Sequence edits to a minibinder against LptC

A tryptophan, the second of an adjacent pair on a β-strand, is the most distinctive residue of this binding site. The target is the LPS export ABC transporter periplasmic protein LptC from the FCB group, possibly just one domain of it. All structures and binding effects described here are computational predictions, not measurements.

Target sequence: MKSGRASPVSYSFGVCLSLFLATGCSPPSQPPSNHSAVPKPPDQEAWGWNTVVTRNGRKRAEVTAGHFRKFDRTLTALLDSGVTVSFYDGSGLNRVSVLTARQAEIHEDSGDMVVTGGVAVVATNGTRLETDTLRWNRETDMIKGNGRMTLRRPDGEETGEGFEASSDLKWWKMRQVSTRLGGVDSLR

Starting binder, 64 residues: MRITVEVEVDLDARRVRIVAAEADEDDPENWAVVEYPPNGSPFGTYRVRLPLRGEEIEATVELR

Co-folded model of the target and the binder:
């Protein structure tokens, strides 16, 4: 006689639905106050990402990364797992230098890209720049850094702290430390 | 004494310019030595008289 199931089934079903929605650990699984340790999910994500950056309808740069994440709330893209940036001249036809780094951050509203981790820029004119961190701006086509950098050419090298350069490394400005002649010999 | 110089290089103009200089101590000897090898390199040393008390820096060297 299975007629005794009519009341227990409807009671169980109602209670399960009520408990599942209200007490199904949904509230405890949402520790919103501690979200500082939990990264927010990106709005876009890709592996083996490539893009072209243009200005005035011409190629300015080509960017490749092993991993890409974009966050629409902050207009920020994070690049990691190896970053390569190819810079182009004003015609958009000729690559003039290649930047490599471990990671980068793109700020879409300012047009800035901050690259970090073993940053190297190698220009077709034979000039090489090395640093830990630099910033490139799409509108000005200038690279800048506040840290230690080394600039190398076939005919020599120079180390400084704080720099600004064109992306083709045909123009740069850097701060260098020198020693007074005939004075303190503690820097030999 | 340490002397910090800001050096501008323009390869297309074939020019090096010292645009600023600072010393970390007062010193009546106000030379930074930057001498340029005449081989077209933007890397070198040449002698620069620093402004000790408001004197201007005069150092522009044409690259070969």
């Amino acid at each position: 006689m299975k007629s005794g199931r009519a009341s227990p089934v409807s009671y169980s079903f109602g209670v399960c639905l009520s408990l599942f929605l209200a007490t199904g650990c949904s509230p405890p699984s949402q520790p919103p106050s501690n979200h500082s340790a939990v990264p927010k999910p990106p709005d876009q994500e890709a592996w083996g990402w490539n893009t072209v950056v243009t200005r005035n309808g011409r190629k300015r740069a080509e960017v490749t990364a092993g991993h890409f994440r974009k966050f629409d709330r902050t207009l920020t893209a994070l690049l990691d797992s190896g970053v390569t940036v190819s810079f182009y001249d004003g015609s958009g036809l000729n690559r003039v230098s290649v930047l490599t780094a471990r990671q980068a951050e793109i700020h879409e509203d300012s047009g800035d890209m901050v690259v970090t981790g073993g940053v190297a820029v190698v220009a077709t004119n034979g000039t090489r720049l090395e640093t830990d961190t630099l910033r490139w701006n799409r509108e000005t086509d200038m690279i800048k850094g506040n840290g230690r950098m080394t600039l190398r050419r076939p005919d020599g090298e120079e180390t400084g702290e704080g720099f600004e350069a064109s992306s083709d490394l045909k123009w740069w400005k850097m701060r260098q430390v020198s020693t007074r002649l005939g004075g303190v010999d503690s820097l030999r | 004494m340490r002397i910090t110089v800001e050096v501008e290089v323009d390869l297309d103009a074939r020019r090096v310019r010292i645009v600023a200089a600072e010393a970390d101590e007062d010193d009546p000897e106000n030379w930074a030595v930057v001498e340029y090898p005449p081989n077209g390199s933007p890397f070198g040393t040449y002698r620069v008289r620093l402004p000790l008390r408001g004197e201007e820096i005069e150092a522009t060297v044409e690259l070969r």

The binder's first strand runs antiparallel to the strand carrying that tryptophan, Trp172. Binder residues Ile3, Val5, Val7, Val9 and Leu11 form backbone hydrogen bonds with target residues Ser178, Gln176, Met174, Trp172 and Lys170, respectively. From a loop, the binder's Phe43 packs against Trp172 and a nearby patch spanning Leu151 to Glu158. Each round edits the best design so far and is compared with it. Below, residues numbered up to 64 are the binder's, and higher numbers are the target's.

1. Glu6→Ser/Asp10→Glu/Pro42→Val comes out far behind in the prediction. Before the edits, Glu6 lies against the target's Lys173 and Arg175, Asp10 against Trp171, and Pro42 against Trp172. The variant has no reliable bound position. Losing an acid beside two basic residues could matter, as could losing proline's restraint on the loop, but the effects cannot be separated.

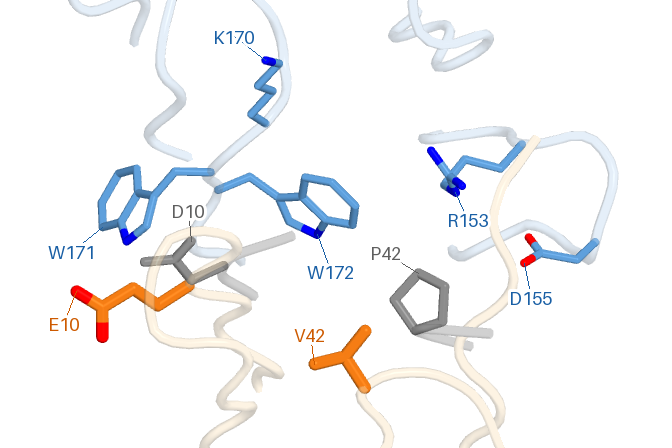
Asp10→Glu and Pro42→Val, overlaid on the earlier pose near Trp171 and Trp172, with old side chains gray, new ones orange and target residues blue. Only one of the repeated predictions is pictured each time, with dashes for its possible hydrogen bonds; the text counts only contacts that most of the models share.

2. Val7→Ile/Val33→Thr is predicted to weaken binding greatly. Val7 sits midway along the paired strand, bonded to the backbone of Met174 and packed against Gln176, while Val33, on the third strand, only grazes Ser178. No convincing complex is modelled afterward. Isoleucine may crowd the interface, or the polar threonine may unsettle the binder's own sheet.

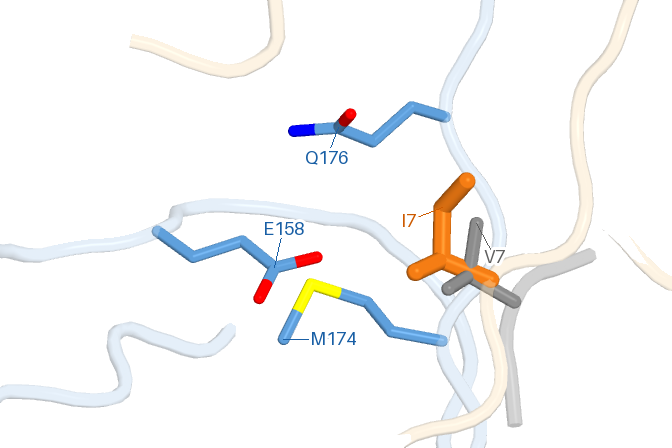
Val7→Ile with the target's Glu158, Met174 and Gln176.

3. With Leu11→Ile/Glu22→Gln, the design falls far behind in the prediction. Leu11 rests on Lys170 and Trp172 at the end of the paired strand, and Glu22 forms a salt bridge with Arg175. Isoleucine branches closer to the backbone, and glutamine removes the charge. Either could explain why the binder's placement becomes uncertain.

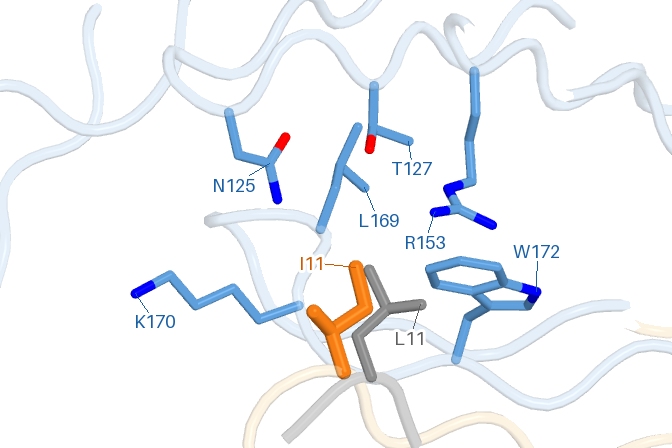
Leu11→Ile among the target's Arg153, Lys170 and Trp172.

4. Asp27→Gly/Glu62→Leu comes out ahead in the prediction, and both edits are carried forward. Position 27 gives up its salt bridge with Arg180, while Leu62, on the fifth strand, brushes Gln176 where glutamate had no lasting contact. The pose also shifts. Leu11 reaches Arg153, Leu63 packs against Glu158, and Arg64 forms a backbone hydrogen bond with Glu157. Packing is lost between Ile3 and Arg180, Pro42 and Trp172, and Phe43 and Leu151. The gain plausibly reflects closer engagement of the binder's C-terminal end, more than direct contact by either new residue.

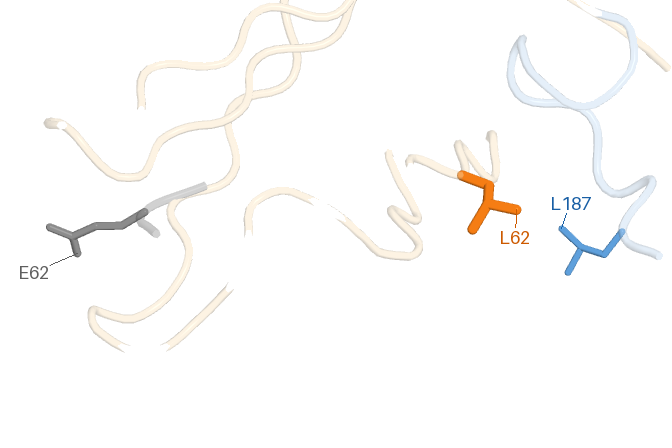
Glu62→Leu and the target's Leu187, with the old binder overlaid on the new pose.

5. Val9→Thr/Leu11→Tyr/Phe43→Trp is predicted to weaken binding sharply. Val9 and Leu11 both pack against Trp172, and Phe43 now covers Arg153, Asp155, Gly156 and Glu157. The edits put a hydroxyl beside the tryptophan ring and enlarge two hydrophobic side chains. No dependable pose remains, perhaps because this cluster has little room for extra bulk or polarity.

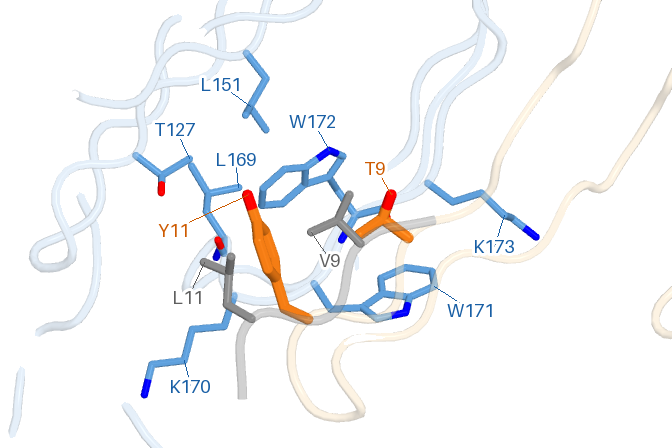
Leu11→Tyr and Val9→Thr, overlaid on the earlier pose near the target's Lys170, Trp171 and Trp172.

6. The prediction puts Phe43→Trp/Leu63→Lys far behind. Phe43 lies on the turn around Gly156, and Leu63 against neighboring Glu158. Although lysine could in principle pair with that glutamate, the variant cannot be placed with confidence. Both variants with Trp43 fare badly, suggesting that its ring is too large, though each carries other edits.

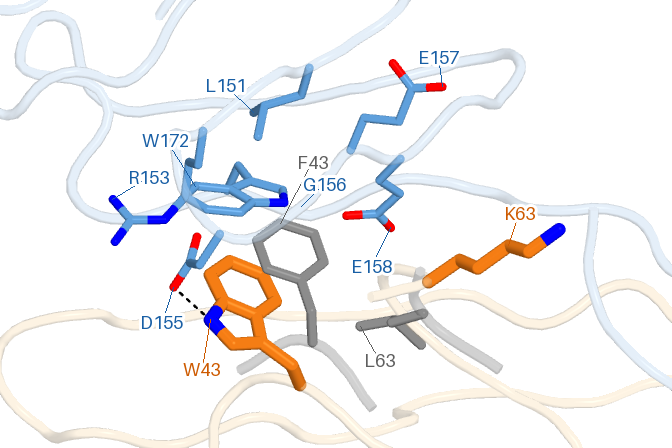
Phe43→Trp and Leu63→Lys beside the target's Arg153, Gly156 and Glu158.

7. For Glu8→Pro/Val9→Thr, binding is predicted to weaken substantially. Glu8 hydrogen-bonds to Trp171 and lies against Lys173, while Val9 pairs with Trp172. Proline lacks both the carboxylate and a backbone NH, and it fits poorly within a β-strand. A disrupted strand is a likely reason that no clear binding mode emerges, though Thr9 may contribute.

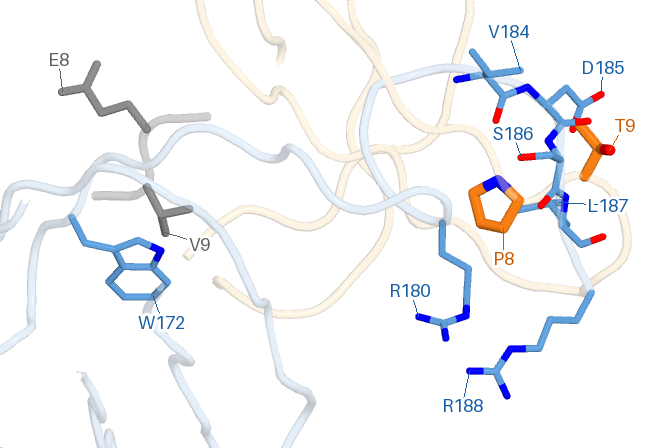
Glu8→Pro and Val9→Thr, overlaid on the earlier pose with target residues including Trp172, Arg180 and Leu187.

8. Asp10→Asn/Val19→Arg is predicted to strengthen binding, and this pair joins the best design so far. Asn10 packs against Trp171 as aspartate did, and position 19, on the second strand, has no persistent target contact before or after. Elsewhere, Ile3 regains Arg180 and Glu58 packs against Leu181. A neutral amide may suit the tryptophan surface better than a charge, but the contacts at the edited positions do not explain the gain.

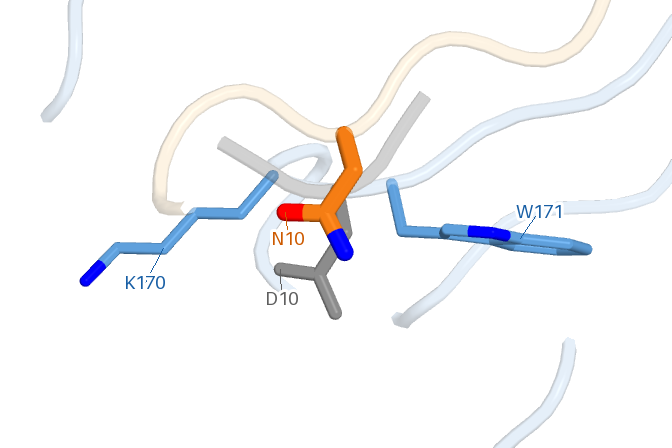
Asp10→Asn next to the target's Lys170 and Trp171.

9. Val5→Leu/Val9→Ile/Phe43→Tyr comes out behind in the prediction. Positions 5 and 9 keep their backbone bonds, and Ile9 still packs against Trp172. Leu5 retains packing with Ser178 but loses it with Gln176, while Tyr43 exchanges Glu157 for Glu158. Farther along, Ile3 and Ile57 lose Arg180, and Glu58 loses its backbone bond to Leu181. The slightly larger side chains may together displace the binder enough to loosen that end.

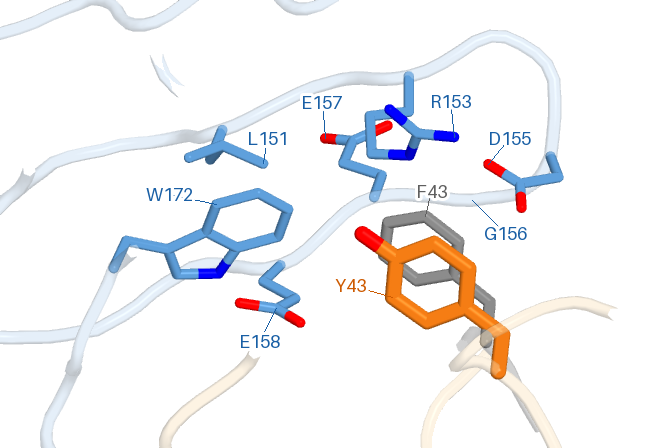
Phe43→Tyr against the target's Arg153, Asp155, Gly156 and Glu158.

10. The variant Thr4→Ile/Gly27→Asp/Thr60→Ser comes out ahead in the prediction and becomes the best design so far. Thr4 packed against Arg175, whereas Ile4 only skims Arg175, Gln176 and Val177. Asp27 returns without its original salt bridge. Ser60 keeps the fifth strand's hydrogen bonds to Ser178 and Thr179 and adds packing against Leu181. Ile3 also gains Ser178, Glu6 packs against Lys173, and Glu25 forms a salt bridge with that lysine. The smaller serine may let the strand settle closer, but no edit is tested alone.

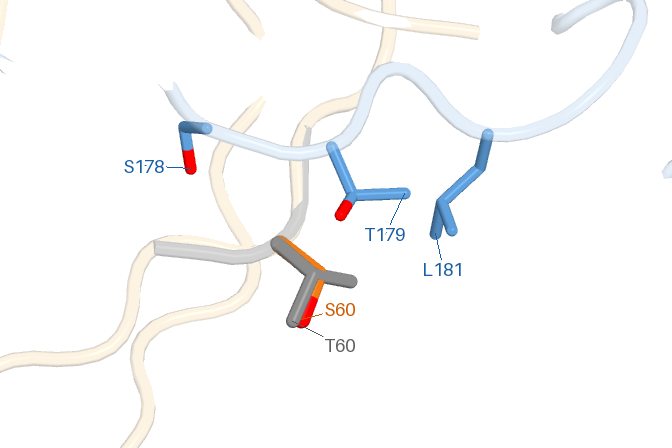
Thr60→Ser alongside the target's Ser178, Thr179 and Leu181.

11. Val7→Lys/Phe43→Met is predicted to weaken binding severely, and the modelled arrangement becomes unreliable. A long, charged side chain replaces the compact valine against Gln176, and a flexible one replaces the flat ring over Arg153 to Glu157. Burying lysine would be costly, and methionine may cover the turn less well.

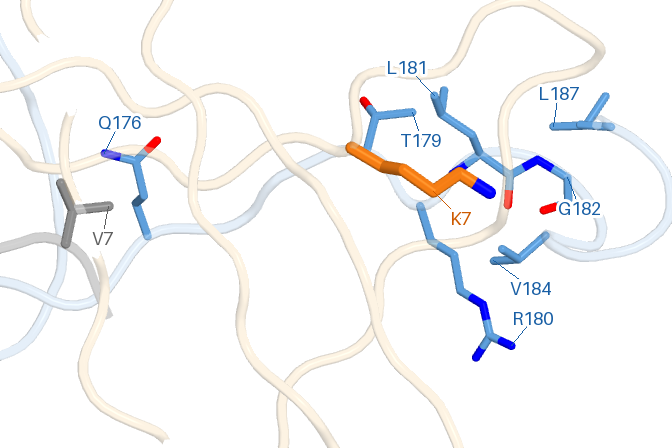
Val7→Lys, overlaid on the earlier pose with target residues including Gln176, Thr179 and Leu181.

12. Glu25→Asp/Arg47→Glu/Leu62→His leaves predicted binding about the same, and the edits are not retained. The shorter Asp25 loses the salt bridge and only brushes Lys173. Glu47, on the fourth strand, loses arginine's packing against Leu181, and His62 grazes Gln176 much as leucine did. These contacts appear to contribute little, unless opposing effects cancel.

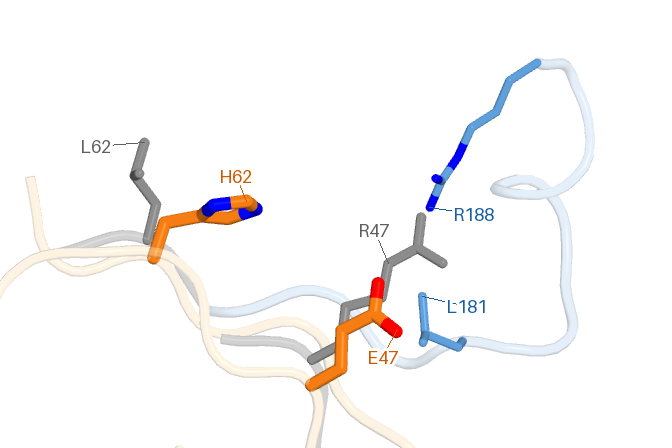
Arg47→Glu and Leu62→His with the target's Leu181 and Arg188.

13. In the prediction, Ile4→Asn/Val61→Tyr comes out well behind. Asn4 remains in marginal contact with Gln176 and Val177. Val61 lightly touched Gln176 and Ser178, whereas Tyr61 reaches out to hydrogen-bond with Glu158. Meanwhile, Ile3 loses its packing against Arg180, Val7 against Gln176, and Glu58 against Leu181. The bulky ring may wedge the surfaces apart, and asparagine is less suited to a strand than isoleucine.

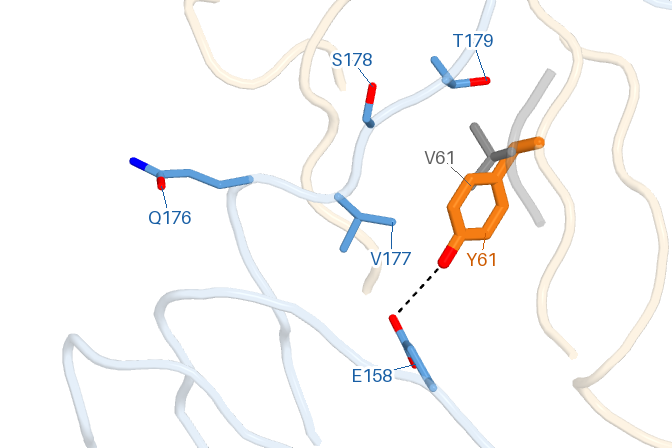
Val61→Tyr near the target's Glu158, Gln176 and Ser178.

14. Ile3→Leu/Phe43→Asn is predicted to weaken binding. Leu3 stays hydrogen-bonded to Ser178 but no longer packs against it or Arg180. Asn43 replaces the ring's broad packing with hydrogen bonds to Arg153 and the backbone of Asp155. Ile4 gains packing against Arg175, but Leu11 loses Arg153, and Ser41 loses its hydrogen bond and packing with Asp155. The new polar bonds apparently do not repay the lost surface contact.

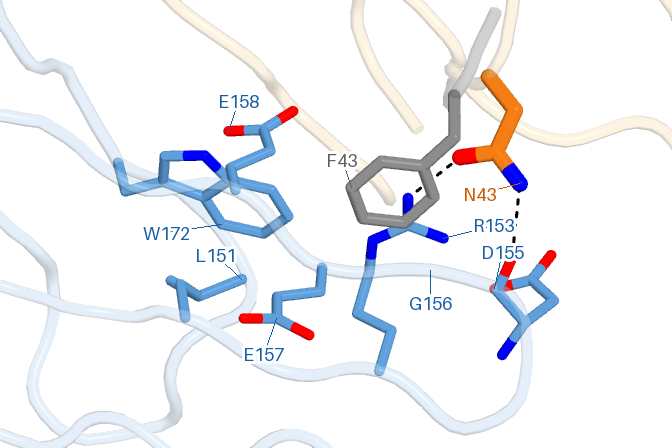
Phe43→Asn facing the target's Arg153, Asp155 and Gly156.

15. Behind in the prediction is where Ile3→Tyr/Ser60→Asn ends up. Tyr3 keeps its backbone bond but loses isoleucine's packing against Ser178 and Arg180. Asn60 holds on to Thr179 and Leu181 but loses the hydrogen bond to Ser178, and Ile57 also leaves Arg180. Glu6 gains salt bridges with Lys173 and Arg175, and Ile4 packs against Arg175, yet these additions seem to matter less than a close fit around Ser178 and Arg180.

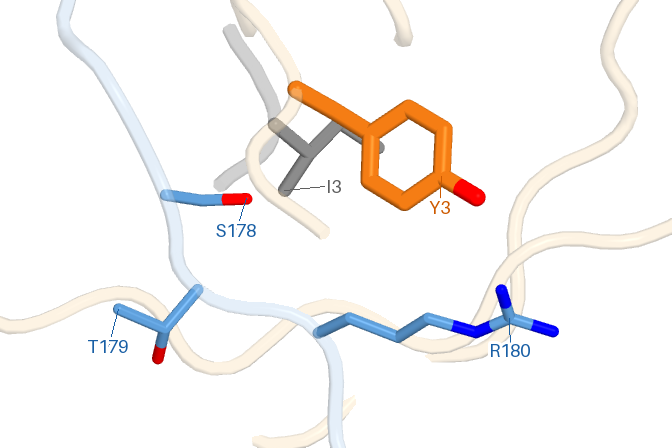
Ile3→Tyr beside the target's Ser178, Thr179 and Arg180.

16. A large drop in binding is predicted for Ile4→Ser/Leu11→Ser/Leu63→Ile. Beforehand, Ile4 touches the target only lightly, Leu11 nestles among Arg153, Lys170 and Trp172, and Leu63 rests on Glu158. The variant finds no trustworthy pose. Serine cannot fill leucine's space at position 11, which is a plausible cause, although the other edits may share responsibility.

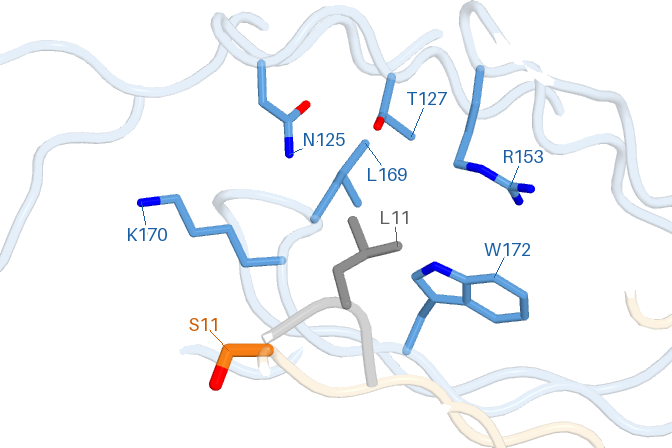
Leu11→Ser amid the target's Arg153, Lys170 and Trp172.

17. Arg2→Ile/Leu11→Gly lands far behind in the prediction, with the binder's position left unresolved. Arg2 had packed against Val177, a role isoleucine could conceivably fill. Glycine, however, removes the side chain at position 11 and makes the backbone more flexible. Together with the isoleucine, tyrosine and serine variants, this suggests that the site selects for leucine's shape as well as its hydrophobicity.

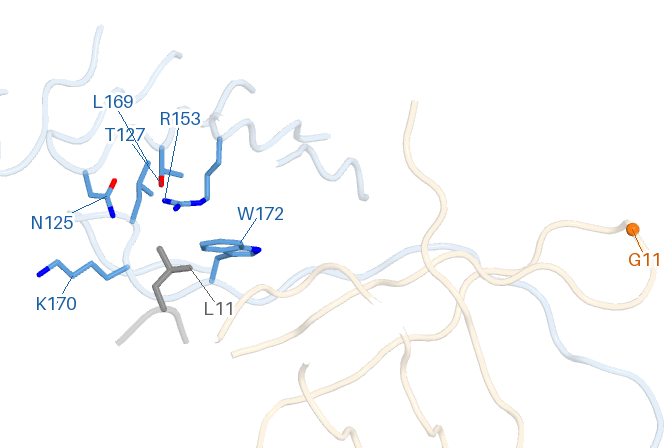
Leu11→Gly, overlaid on the earlier pose near the target's Arg153, Lys170 and Trp172.

18. With Val7→Ala/Glu56→Arg, binding is predicted to weaken. Ala7 preserves the backbone bond to Met174 but no longer packs against Gln176, and Val5 loses that packing too. Position 56, on the fifth strand, makes no sustained target contact with either charge. Since variants with larger residues at position 7 also fall behind, valine may be close to the best size.

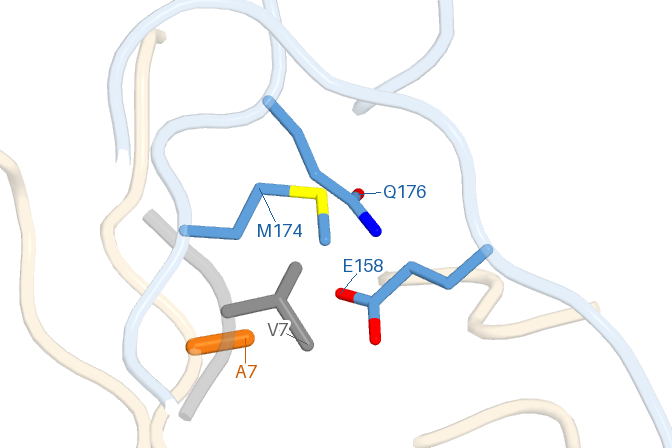
Val7→Ala with the target's Glu158, Met174 and Gln176.

The best design overall is the one from round 10. It comes out far ahead of the start in the prediction and has a confidently modelled interface. Its net edits are Thr4→Ile/Asp10→Asn/Val19→Arg/Thr60→Ser/Glu62→Leu.

Final sequence: MRIIVEVEVNLDARRVRIRAAEADEDDPENWAVVEYPPNGSPFGTYRVRLPLRGEEIEASVLLR

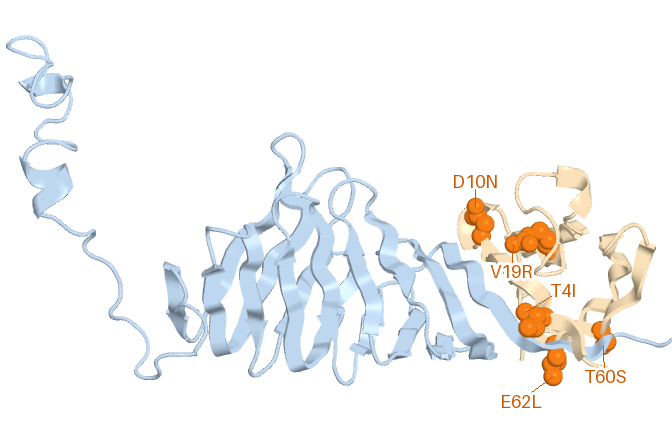
The final complex, with the target pale blue, the binder pale orange and side chains that differ from the start as orange spheres.

The predictions favor a binder that pairs an unbroken strand with the target from Lys170 to Arg180. Along it they favor compact, β-branched hydrophobic side chains: isoleucine at position 3 against Ser178 and Arg180, valines at 5 and 7 against Gln176, and valine at 9 against Trp172. Glu8 and Asn10 cover Trp171. Leucine is preferred at 11, between Arg153, Lys170 and Trp172, and phenylalanine at 43, over the turn around Gly156.

The binder's C-terminal stretch provides a second line of contact. The favored design has small residues at 60 and 61 near Ser178, Leu63 against Glu158, and backbone bonds to Glu157, Thr179 and Leu181. Peripheral salt bridges appear less important, and Arg19, close to the like-charged Arg175, is not a demonstrated asset.

Because every round combines edits, these preferences remain inferences. The predictions argue against proline in the paired strand, polar residues at 7, 9 or 11, bulky rings at 3 or 61, and trading close packing for isolated hydrogen bonds or salt bridges.